# Single and paired swaps in an Fv against an HTH iclR-type domain

The target was an HTH iclR-type domain-containing protein, and the binder was an antibody Fv made of a VH and a VL chain. Domains of this type are best known from bacterial transcription regulators.

Target: MAEKKYNSSSQERGYRVLLLLAGHEFDGLAPGQLAEALKTNPSNITRDLRVLQEVGLAEPLPTDQRRWRLGPKLIQVATQFQQSLTEIKRRADEVQQRYTRTPS

Starting design: VH: QVKLQQSGAEFVKAGASVKLSCKTSGYDFNLHSVHWVKQSPGQGLEWIGEIFPKFDEINYNQKFKGKATLTVDKSSSTAYMHLNSLTSEDSAVYYCTSLGRSGDSWGQGTTVTVSS VL: DIELTQSPLSLPVSLGDQASISCTSSQSLLDDDGDTRLHWYLQKPGQSPKLLIYTASNLASGVPDRFSGSGSGTDFTLKISRVEAADLGIYFCSQDLDKSYTFGGGTKLEIK

The predicted pose of the binder on its target:
């Protein structure tokens, strides 16, 4: 049943490239390693990496430009999540304080 | 050198269960699926399923859902396949393999013999 | 499910002959990226299968160039230009389109 796909195979592959890069911040991964892992040709992987680089999610390893690692955008997204979680906690504490305040 | 070392032959009674192992070395276990393939006498090769350790992602051949359960132990780089409710039709050689794009590595196979 | 049909089931040859093995798929094996998801394996006597050709026509690492693969869509051919004793065994085609893995029934290449 191929007519009603809810995801693009190339879009899903791009996301999986991103996830594979996790944990390789010092050694990086080569496009050939990614192509083997995702069972696709290296040219598709190179295209995926270029797209990820354009939005800051992947970048070449500084010590070997043929290898890739996570880019800084992912840290920025995680930081925004942490800030939101801190605010949710703050609001929860305020509600609790309003309902548990001792009469004086 | 990539190596997949499978557990030894199994001789079991119908109705029992068996757990086969596939110890890998020489490559990053988390970057590659481990596939399991059944070879019955006269029936060729049948794909059972795959497990991708990094994503904890399992895909089964529909024929083997309920029969086979795939797991991994990441700390020992070992994949496992549990076969339940064995019948004579489960007697076969079972391979683990890393079915890569341009290259592959296969275990030596584990023979399972189910007696009535 | 995608079915693969191999022909012939047995192919007797003399050493040095050219050999040709066919695989036909019940549907196109072309994926969204333009790759043809048809592969060939050889299982030598007493050994595990080993990849020979991936994506219809690309030789796997270490495979000699007397092997070649061709075809597109649903009809595929493996050729051996000069059969050697090391080439004897069972040849399987396989497909992995959409993570749906199947194998052909096999072709035994054997001495006349």
């Amino acid at each position: 049943m191929a007519e009603k796909k809810y995801n693009s195979s190339s879009q899903e592959r791009g996301y999986r490239v991103l996830l594979l890069l996790a944990g390789h911040e010092f050694d990086g991964l080569a496009p050939g390693q990614l192509a083997e892992a995702l069972k696709t040709n290296p040219s598709n992987i190179t295209r995926d990496l270029r797209v990820l680089q354009e939005v800051g999610l992947a970048e070449p390893l500084p010590t070997d430009q043929r290898r890739w690692r996570l880019g800084p955008k992912l840290i920025q997204v995680a930081t925004q999540f942490q800030q939101s979680l801190t605010e949710i906690k703050r609001r929860a504490d305020e509600v609790q304080q309003r309902y548990t305040r001792t009469p004086s | 050198q990539v190596k997949l070392q499978q557990s030894g032959a199994e001789f079991v009674k119908a109705g029992a269960s068996v757990k086969l192992s596939c110890k890998t070395s020489g490559y990053d276990f988390n970057l590659h699926s481990v596939h399991w393939v059944k070879q019955s006498p006269g029936q060729g090769l049948e794909w059972i399923g795959e497990i991708f350790p990094k994503f904890d992602e399992i895909n089964y051949n529909q024929k083997f859902k309920g029969k086979a359960t795939l797991t991994v132990d990441k700390s020992s780089s070992t994949a496992y396949m549990h076969l339940n409710s064995l019948t004579s039709e489960d007697s076969a050689v079972y391979y683990c393999t890393s079915l890569g794009r341009s290259g592959d590595s296969w275990g030596q196979g584990t023979t399972v013999t189910v007696s009535s | 499910d995608i079915e693969l049909t191999q022909s012939p089931l047995s192919l007797p040859v003399s050493l040095g002959d050219q050999a040709s093995i066919s695989c036909t798929s019940s549907q196109s094996l072309l994926d969204d990226d333009g790759d043809t998801r048809l592969h060939w394996y050889l299982q030598k006597p007493g050994q595990s299968p080993k990849l020979l050709i991936y994506t219809a026509s690309n030789l796997a690492s270490g495979v000699p160039d007397r092997f070649s693969g061709s075809g597109s869509g649903t009809d595929f051919t493996l050729k051996i230009s000069r059969v050697e004793a090391a080439d004897l065994g069972i040849y399987f085609c396989s497909q992995d389109l959409d993570k749906s893995y199947t194998f052909g029934g096999g072709t035994k290449l054997e001495i006349k």

Residues are numbered sequentially along each chain as shown, not by an antibody scheme. All structures and all changes in binding described here were computed by a model that predicts structures; none was measured.

## The site and the starting contacts

The site combined helices and loops of the target. Its greasy part was formed by L19, L20, L29, A37 and L38. Around this lay charged residues, with R13, R16 and K39 positive and E36 negative, and a polar stretch at T40, N41 and N44.

In the starting design, VH L31 packed against target L29, while VH F52, K54 and F55 covered L20, with F55 also reaching L19. VH E57 formed a salt bridge with target R16. In CDR-H3, VH R101 and S102 met target E36 and the loop after it. The VL contributed D33, paired with target R13, and R37, which hydrogen-bonded to the backbone of target K39. Each design below was compared with the best one found up to that point, the incumbent.

## VH L31Y/F55Y

This design replaced VH L31 in CDR-H1 and VH F55 in CDR-H2 with tyrosine. The modelled interaction became far weaker, and the starting design remained the incumbent. Before the swaps, L31 packed on target L29 and F55 on target L19 and L20. Neither tyrosine was placed with confidence, so no new contacts can be described. Each swap brought a polar hydroxyl to a greasy surface, which may have contributed, but the pair does not show which one mattered more.

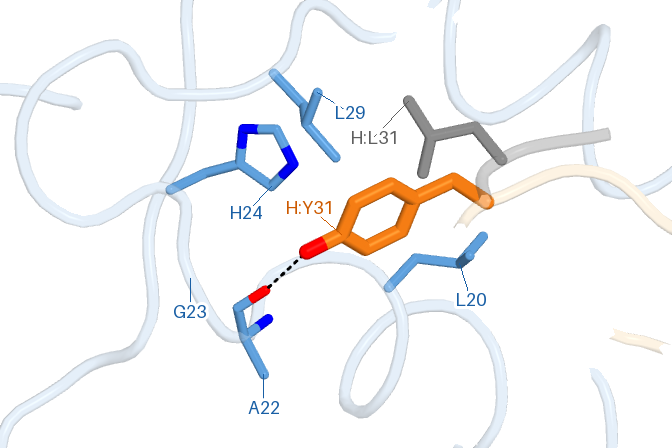
Close-up of VH L31Y with target L20, A22, G23, H24 and L29; the old side chain is gray, the new one orange and the target blue. Each close-up shows one of several predicted models, with close polar atoms joined by dashes; the text follows the consensus of the predictions, so the two can differ.

## VH R101Y with VL D33E

Here VH R101 in CDR-H3 became tyrosine and VL D33 in CDR-L1 became glutamate. The design was predicted to bind more tightly, and it became the new incumbent. VH Y101 kept the backbone hydrogen bond to target E36 and the packing on E36, K39, T40 and N41. It also packed on P42 and hydrogen-bonded to N41, whereas R101 had bonded to the backbone of T40. VL E33 kept the negative charge and the salt bridge with target R13, and hydrogen-bonded to T40 and N44. An uncharged aromatic ring may suit a surface that includes the positive K39, but the gain belongs to the pair and cannot be divided.

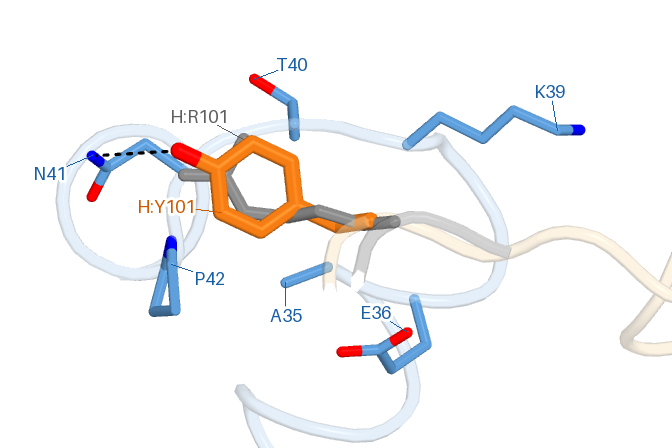
Close-up of VH R101Y with target A35, E36, K39, T40, N41 and P42.

## VH Y101E/S102G

Two neighbours in CDR-H3 were changed together, the new Y101 to glutamate and S102 to glycine. Predicted affinity fell sharply, and the incumbent stayed in place. In the incumbent, VH Y101 lay across target E36 to P42, and VH S102 hydrogen-bonded to E36 through both its backbone and its side chain. The model placed neither replacement with confidence. Glutamate would bring a negative charge towards the negative E36, and glycine has no side chain to bond with, so either swap could have contributed to the loss.

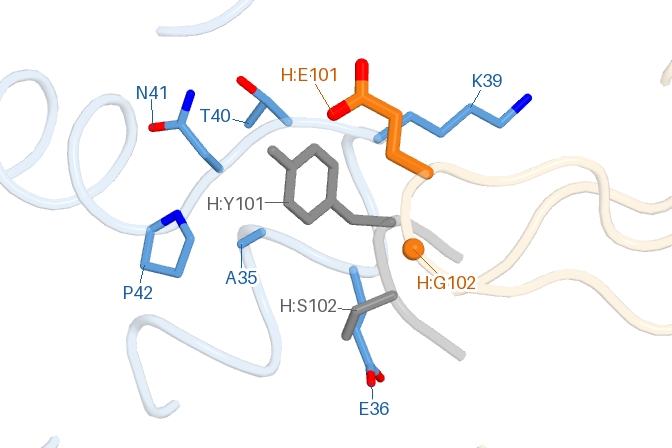
Close-up of VH Y101E/S102G with target A35, E36, K39, T40, N41 and P42.

## VL D32T

The next design changed VL D32, in CDR-L1, to threonine. It was predicted to be neutral, and the swap was not carried forward. D32 had hydrogen-bonded to target S9, and T32 did the same, which suggests that a polar group was enough here and the negative charge was not needed. Some neighbouring bonds disappeared from the model, namely those of VL E33 to target T40 and N44 and that of the VH G103 backbone to E36. Their loss left no visible mark on the prediction.

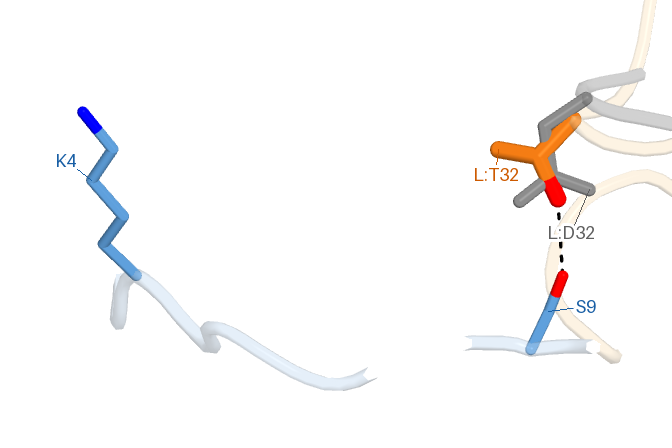
Close-up of VL D32T with target K4 and S9.

## VL D96N/Y101F

Both of these swaps lay in CDR-L3, where D96 became asparagine and Y101 became phenylalanine. Predicted affinity was essentially unchanged, so the incumbent was kept. The two original side chains made only slight contact with target K39. N96 was no closer, while F101 packed on K39. Elsewhere, VL E33 gained packing on N44. Together the swaps removed a negative charge and a hydroxyl near a lysine at no predicted cost, perhaps because neither group had been doing much there.

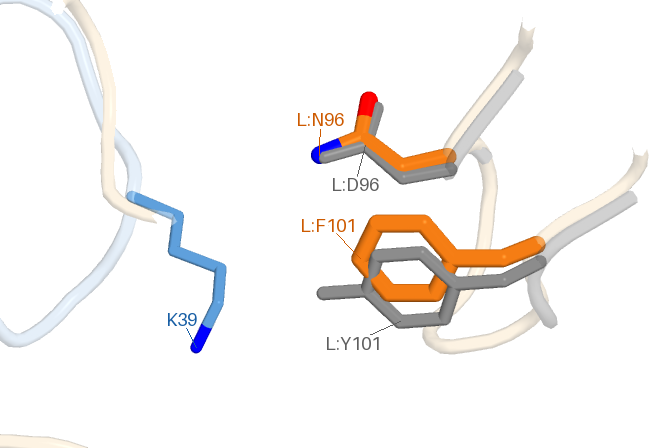
Close-up of VL D96N/Y101F with target K39.

## VH K54L

VH K54 in CDR-H2 was replaced by leucine. The modelled interaction was about as strong as before, and the incumbent kept its lysine. K54 had packed on target L20 and hydrogen-bonded to the backbone of A22. L54 kept the packing but could not make the bond, and the neighbouring VH F55 gained packing on target L38. Leucine is greasy, like the surface it met, which may have offset the lost hydrogen bond.

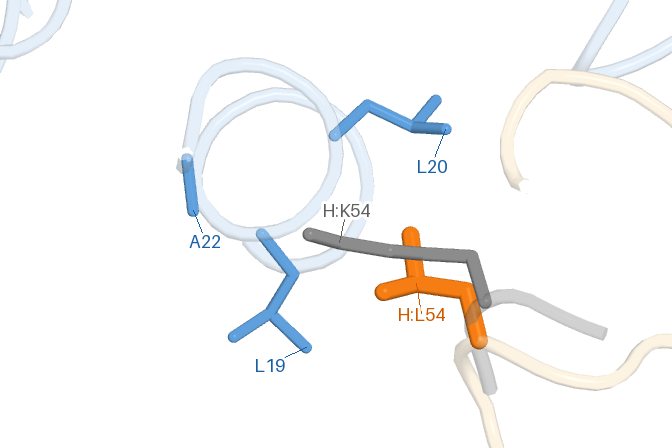
Close-up of VH K54L with target L19, L20 and A22.

## VH Y101P/S102A

The same two CDR-H3 positions were changed again, this time to proline and alanine. The design was predicted to be strongly deleterious and was dropped. P101 packed only on target K39, losing the rest of the tyrosine's surface and its bonds to E36 and N41. A102 had no lasting contact with the target, where S102 had bonded to E36. VH H32 moved onto E36 and VL Y101 bonded to K39, but neither made up the difference. Both new side chains are smaller and unable to hydrogen-bond, a likely part of the loss, though the pair does not separate them.

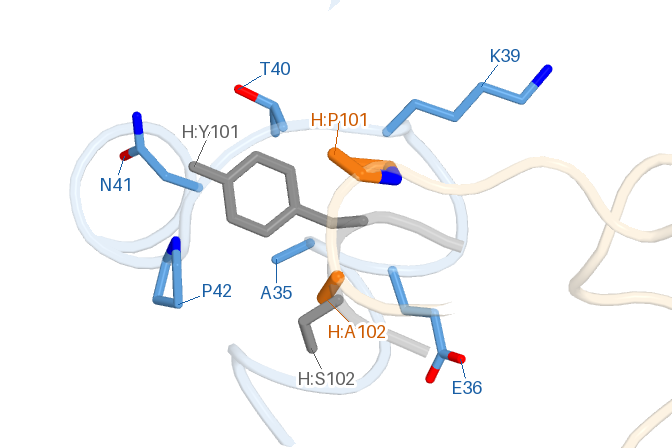
Close-up of VH Y101P/S102A with target A35, E36, K39, T40, N41 and P42.

## VH F55D

This design changed VH F55 alone, to aspartate. Predicted affinity was plainly lower, and the incumbent stood. F55 had packed on target R16, L19 and L20. D55 formed a salt bridge with R16 but gave up the packing on both leucines. Elsewhere, the salt bridge between VH E50 and target K39 was lost, as were the contacts of VH Y101 with N41 and P42. The likeliest reading is that a charged side chain was a poor replacement for a greasy ring beside two leucines, even with an arginine in reach.

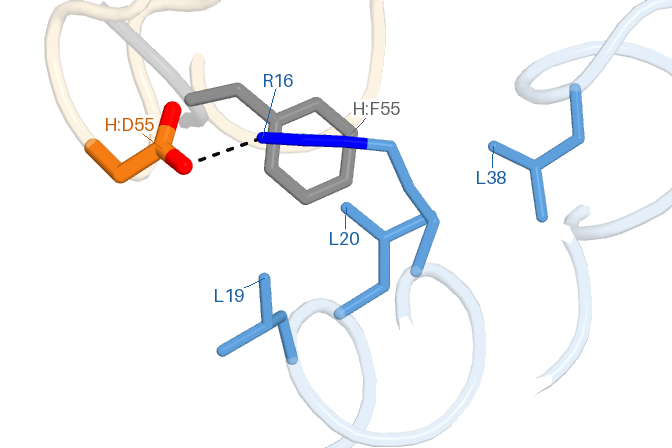
Close-up of VH F55D with target R16, L19, L20 and L38.

## VH H32F

VH H32, in CDR-H1, was changed to phenylalanine. The modelled interaction became stronger, and this design replaced the incumbent. The contacts do not explain why, since neither H32 nor F32 held a steady contact with the target and no other contact was recorded as changing. From here on, the incumbent carried VH H32F, VH R101Y and VL D33E.

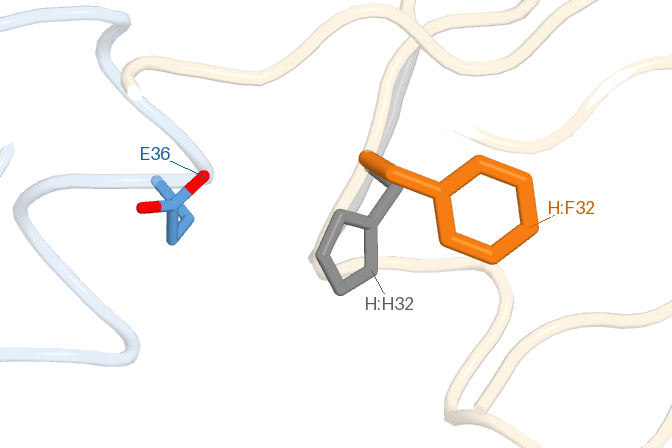
Close-up of VH H32F with target E36.

## VH G100F

In CDR-H3, VH G100 became phenylalanine. Predicted affinity dropped by a large margin, and the glycine was retained. G100 had only brushed target E36 and K39, and F100 made no more than slight contact with E36. The surroundings changed more. VH S33 and E50 both lost their bonds to K39, F52 moved from A37 to L20, and F32 came to pack on E36 and A37. A large ring where there had been no side chain probably crowded this part of the interface.

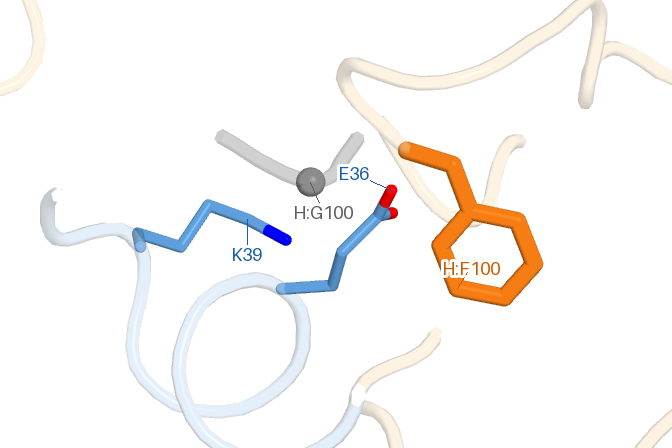
Close-up of VH G100F with target E36 and K39.

## VH G100R

The same glycine was next changed to arginine. This too was predicted to bind far more weakly, and the incumbent was unchanged. R100 did form a salt bridge with target E36, a sensible pairing of opposite charges. Even so, VH S33 lost its hydrogen bond to K39, K54 lost its bond to the backbone of L19, and F52 and F32 shifted much as they had with F100. Size again seems the simplest explanation, as the new salt bridge did not compensate.

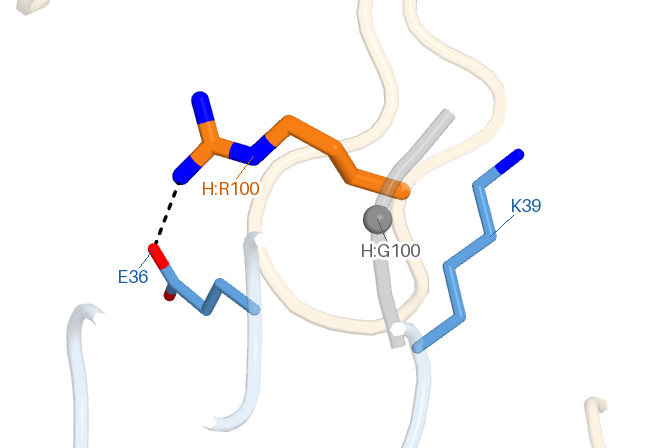
Close-up of VH G100R with target E36 and K39.

## VH H35Y

VH H35, in CDR-H1, was replaced by tyrosine. The design was predicted to bind more weakly, and H35 was kept. The histidine had made only slight contact with target K39, whereas Y35 hydrogen-bonded to it. In exchange, K39 lost both the hydrogen bond from VH S33 and the salt bridge with VH E50. One new bond to the lysine was probably a poor trade for those two, especially as one of them paired opposite charges.

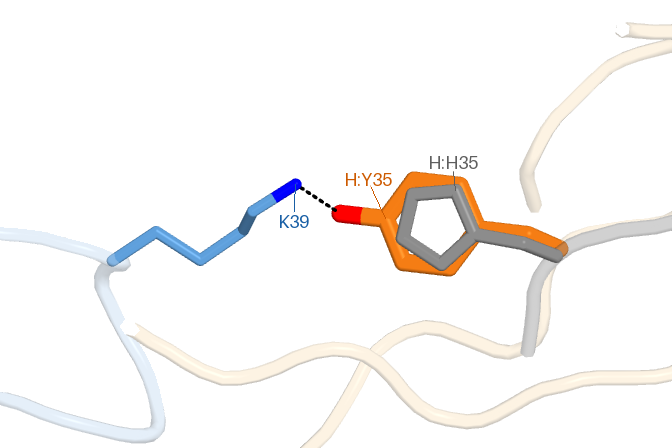
Close-up of VH H35Y with target K39.

## VH F55I/G103P

This design combined F55I in CDR-H2 with G103P in CDR-H3, both in the VH. The modelled interaction weakened greatly, and neither swap was carried forward. I55 still packed on target R16, L19 and L20, and P103, like G103, only grazed E36. The losses lay elsewhere: the E50 salt bridge with K39 and the backbone hydrogen bond from Y101 to E36. Isoleucine is greasy but lacks an aromatic ring, and proline is rigid; either could be involved, and the contacts do not settle it.

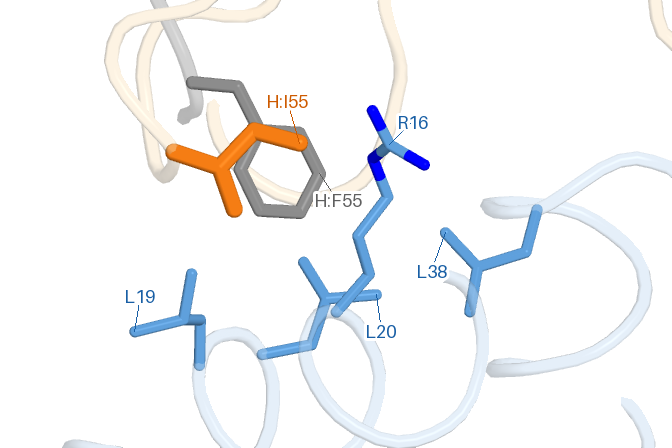
Close-up of VH F55I with target R16, L19, L20 and L38.

## VL R37K

VL R37, in CDR-L1, became lysine, a swap that kept the positive charge. Predicted affinity was nonetheless lower, and the arginine stayed. Both side chains hydrogen-bonded to the backbone of target K39, so the direct contact does not account for the result. Around it, VH S33 and E50 lost their bonds to K39 and VH Y101 no longer packed on E36, which may be where the cost arose.

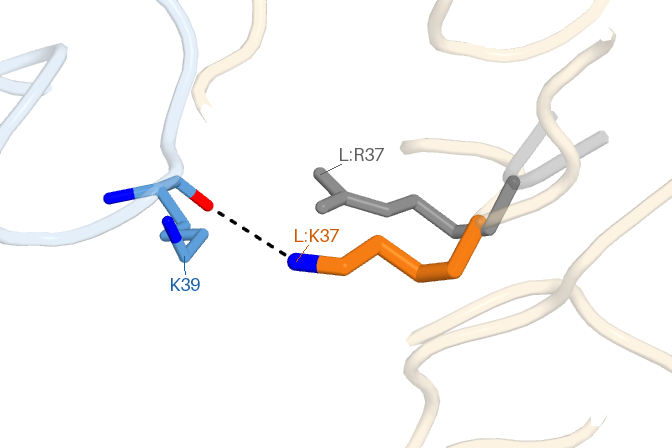
Close-up of VL R37K with target K39.

## VH F52M/F55P

Two CDR-H2 phenylalanines were changed together, F52 to methionine and F55 to proline. The pair was predicted to be strongly deleterious, and the incumbent held. F52 had packed on target A37, but M52 found no steady contact. P55 touched only L19, where F55 had covered R16, L19 and L20. VH L31 shifted onto L20 and A37 without rescuing the design. Loss of aromatic surface against the greasy patch is a reasonable explanation, though the share of each swap is unknown.

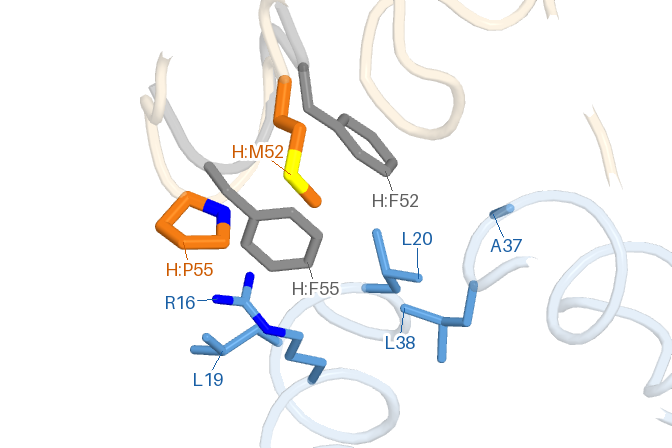
Close-up of VH F52M/F55P with target R16, L19, L20, A37 and L38.

## VH L99P

VH L99, in CDR-H3, was changed to proline. The modelled interaction became weaker, and the leucine was kept. This happened although P99 packed on target K39, which L99 had barely met, and although VH D28 gained a hydrogen bond to H24. Packing of VH F52 on A37 and the bond from VL E33 to T40 were lost. Proline's rigidity may have disturbed the loop, but the contacts alone do not establish this.

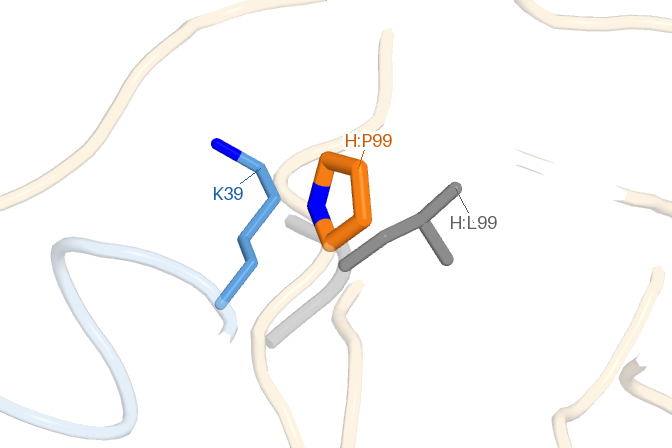
Close-up of VH L99P with target K39.

## VH E57P/G100P

Proline was placed at two VH positions, E57 in CDR-H2 and G100 in CDR-H3. The design was predicted to be deleterious, and the incumbent remained. P57 lost the salt bridge that E57 had made with target R16 and touched nothing steadily. P100 packed on E36, and the neighbouring Y101 gained a further backbone hydrogen bond to E36. Losing a charge pair with R16 is a plausible cause, but the swap at G100 may have contributed as well.

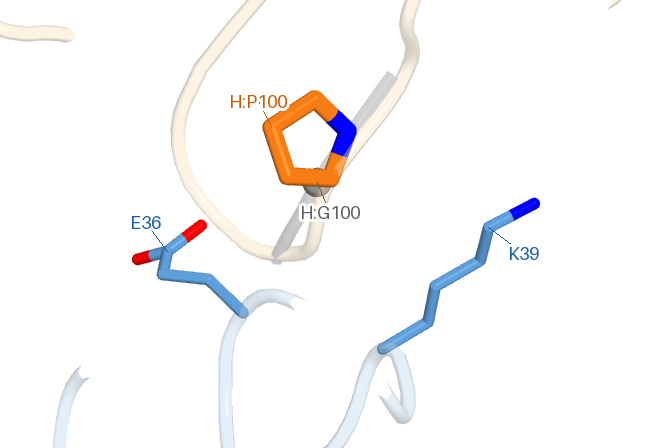
Close-up of VH G100P with target E36 and K39.

## VH Y27R

VH Y27, in CDR-H1, became arginine. Predicted affinity stayed level, so the incumbent was not replaced. Y27 had only skimmed target Q33, and R27 lay lightly against Q33 and E36. With so little contact on either side of the swap, a neutral result is unsurprising.

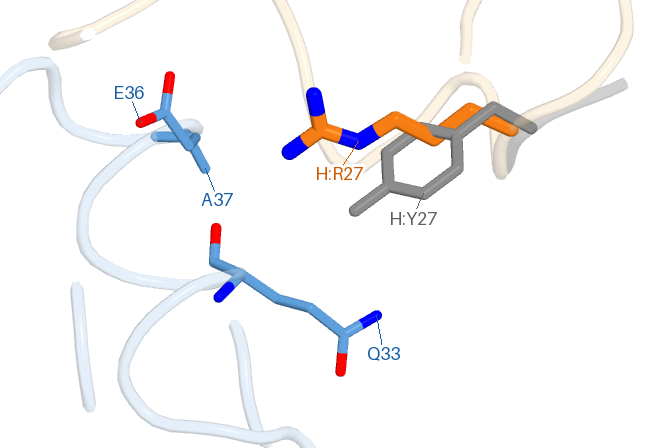
Close-up of VH Y27R with target Q33, E36 and A37.

## The best design

The best design overall was therefore the one that carried VH H32F, VH R101Y and VL D33E. Its predicted affinity was far higher than that of the starting design, although the model was only moderately confident in its interface.

Final design: VH: QVKLQQSGAEFVKAGASVKLSCKTSGYDFNLFSVHWVKQSPGQGLEWIGEIFPKFDEINYNQKFKGKATLTVDKSSSTAYMHLNSLTSEDSAVYYCTSLGYSGDSWGQGTTVTVSS VL: DIELTQSPLSLPVSLGDQASISCTSSQSLLDDEGDTRLHWYLQKPGQSPKLLIYTASNLASGVPDRFSGSGSGTDFTLKISRVEAADLGIYFCSQDLDKSYTFGGGTKLEIK

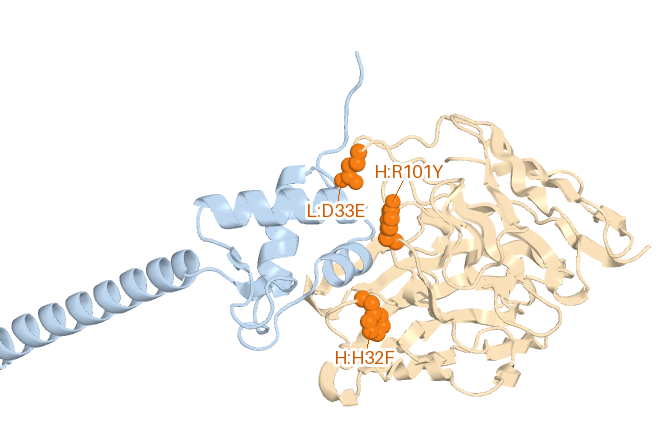
The whole final complex, with the target in pale blue, the binder in pale orange and the side chains that differ from the start as orange spheres.

## What this target wants from a binder

The predictions favored a greasy, aromatic VH residue at position 55, facing target L19 and L20. Aspartate alone was worse there, and tyrosine, isoleucine and proline all appeared in losing pairs. VH F52, beside A37, and L31, beside L29, probably belong to the same greasy contact, but they were tested only in pairs.

In CDR-H3, tyrosine at VH 101 and serine at VH 102 suited the stretch from E36 to P42, through packing and hydrogen bonds. The evidence for each is shared with a partner swap. VH G100 was best left without a side chain, since phenylalanine and arginine each cost a great deal. VH L99 was preferred to proline.

The charged target residues called for matched partners: VH E50 for K39, VL E33 for R13 and, less certainly, VH E57 for R16. Around K39, VH H35 and VL R37 were better left alone, since even swaps that preserved or added a bond to the lysine were predicted to weaken binding. Phenylalanine at VH 32 was favored for reasons the contacts do not show.

VH 27, VH 54 and VL 32 tolerated the swaps tried, as did VL 96 and 101 together. The predictions advise against bulk at VH G100, a charge in place of VH F55, and judging a swap by one new bond without asking what its neighbours lose.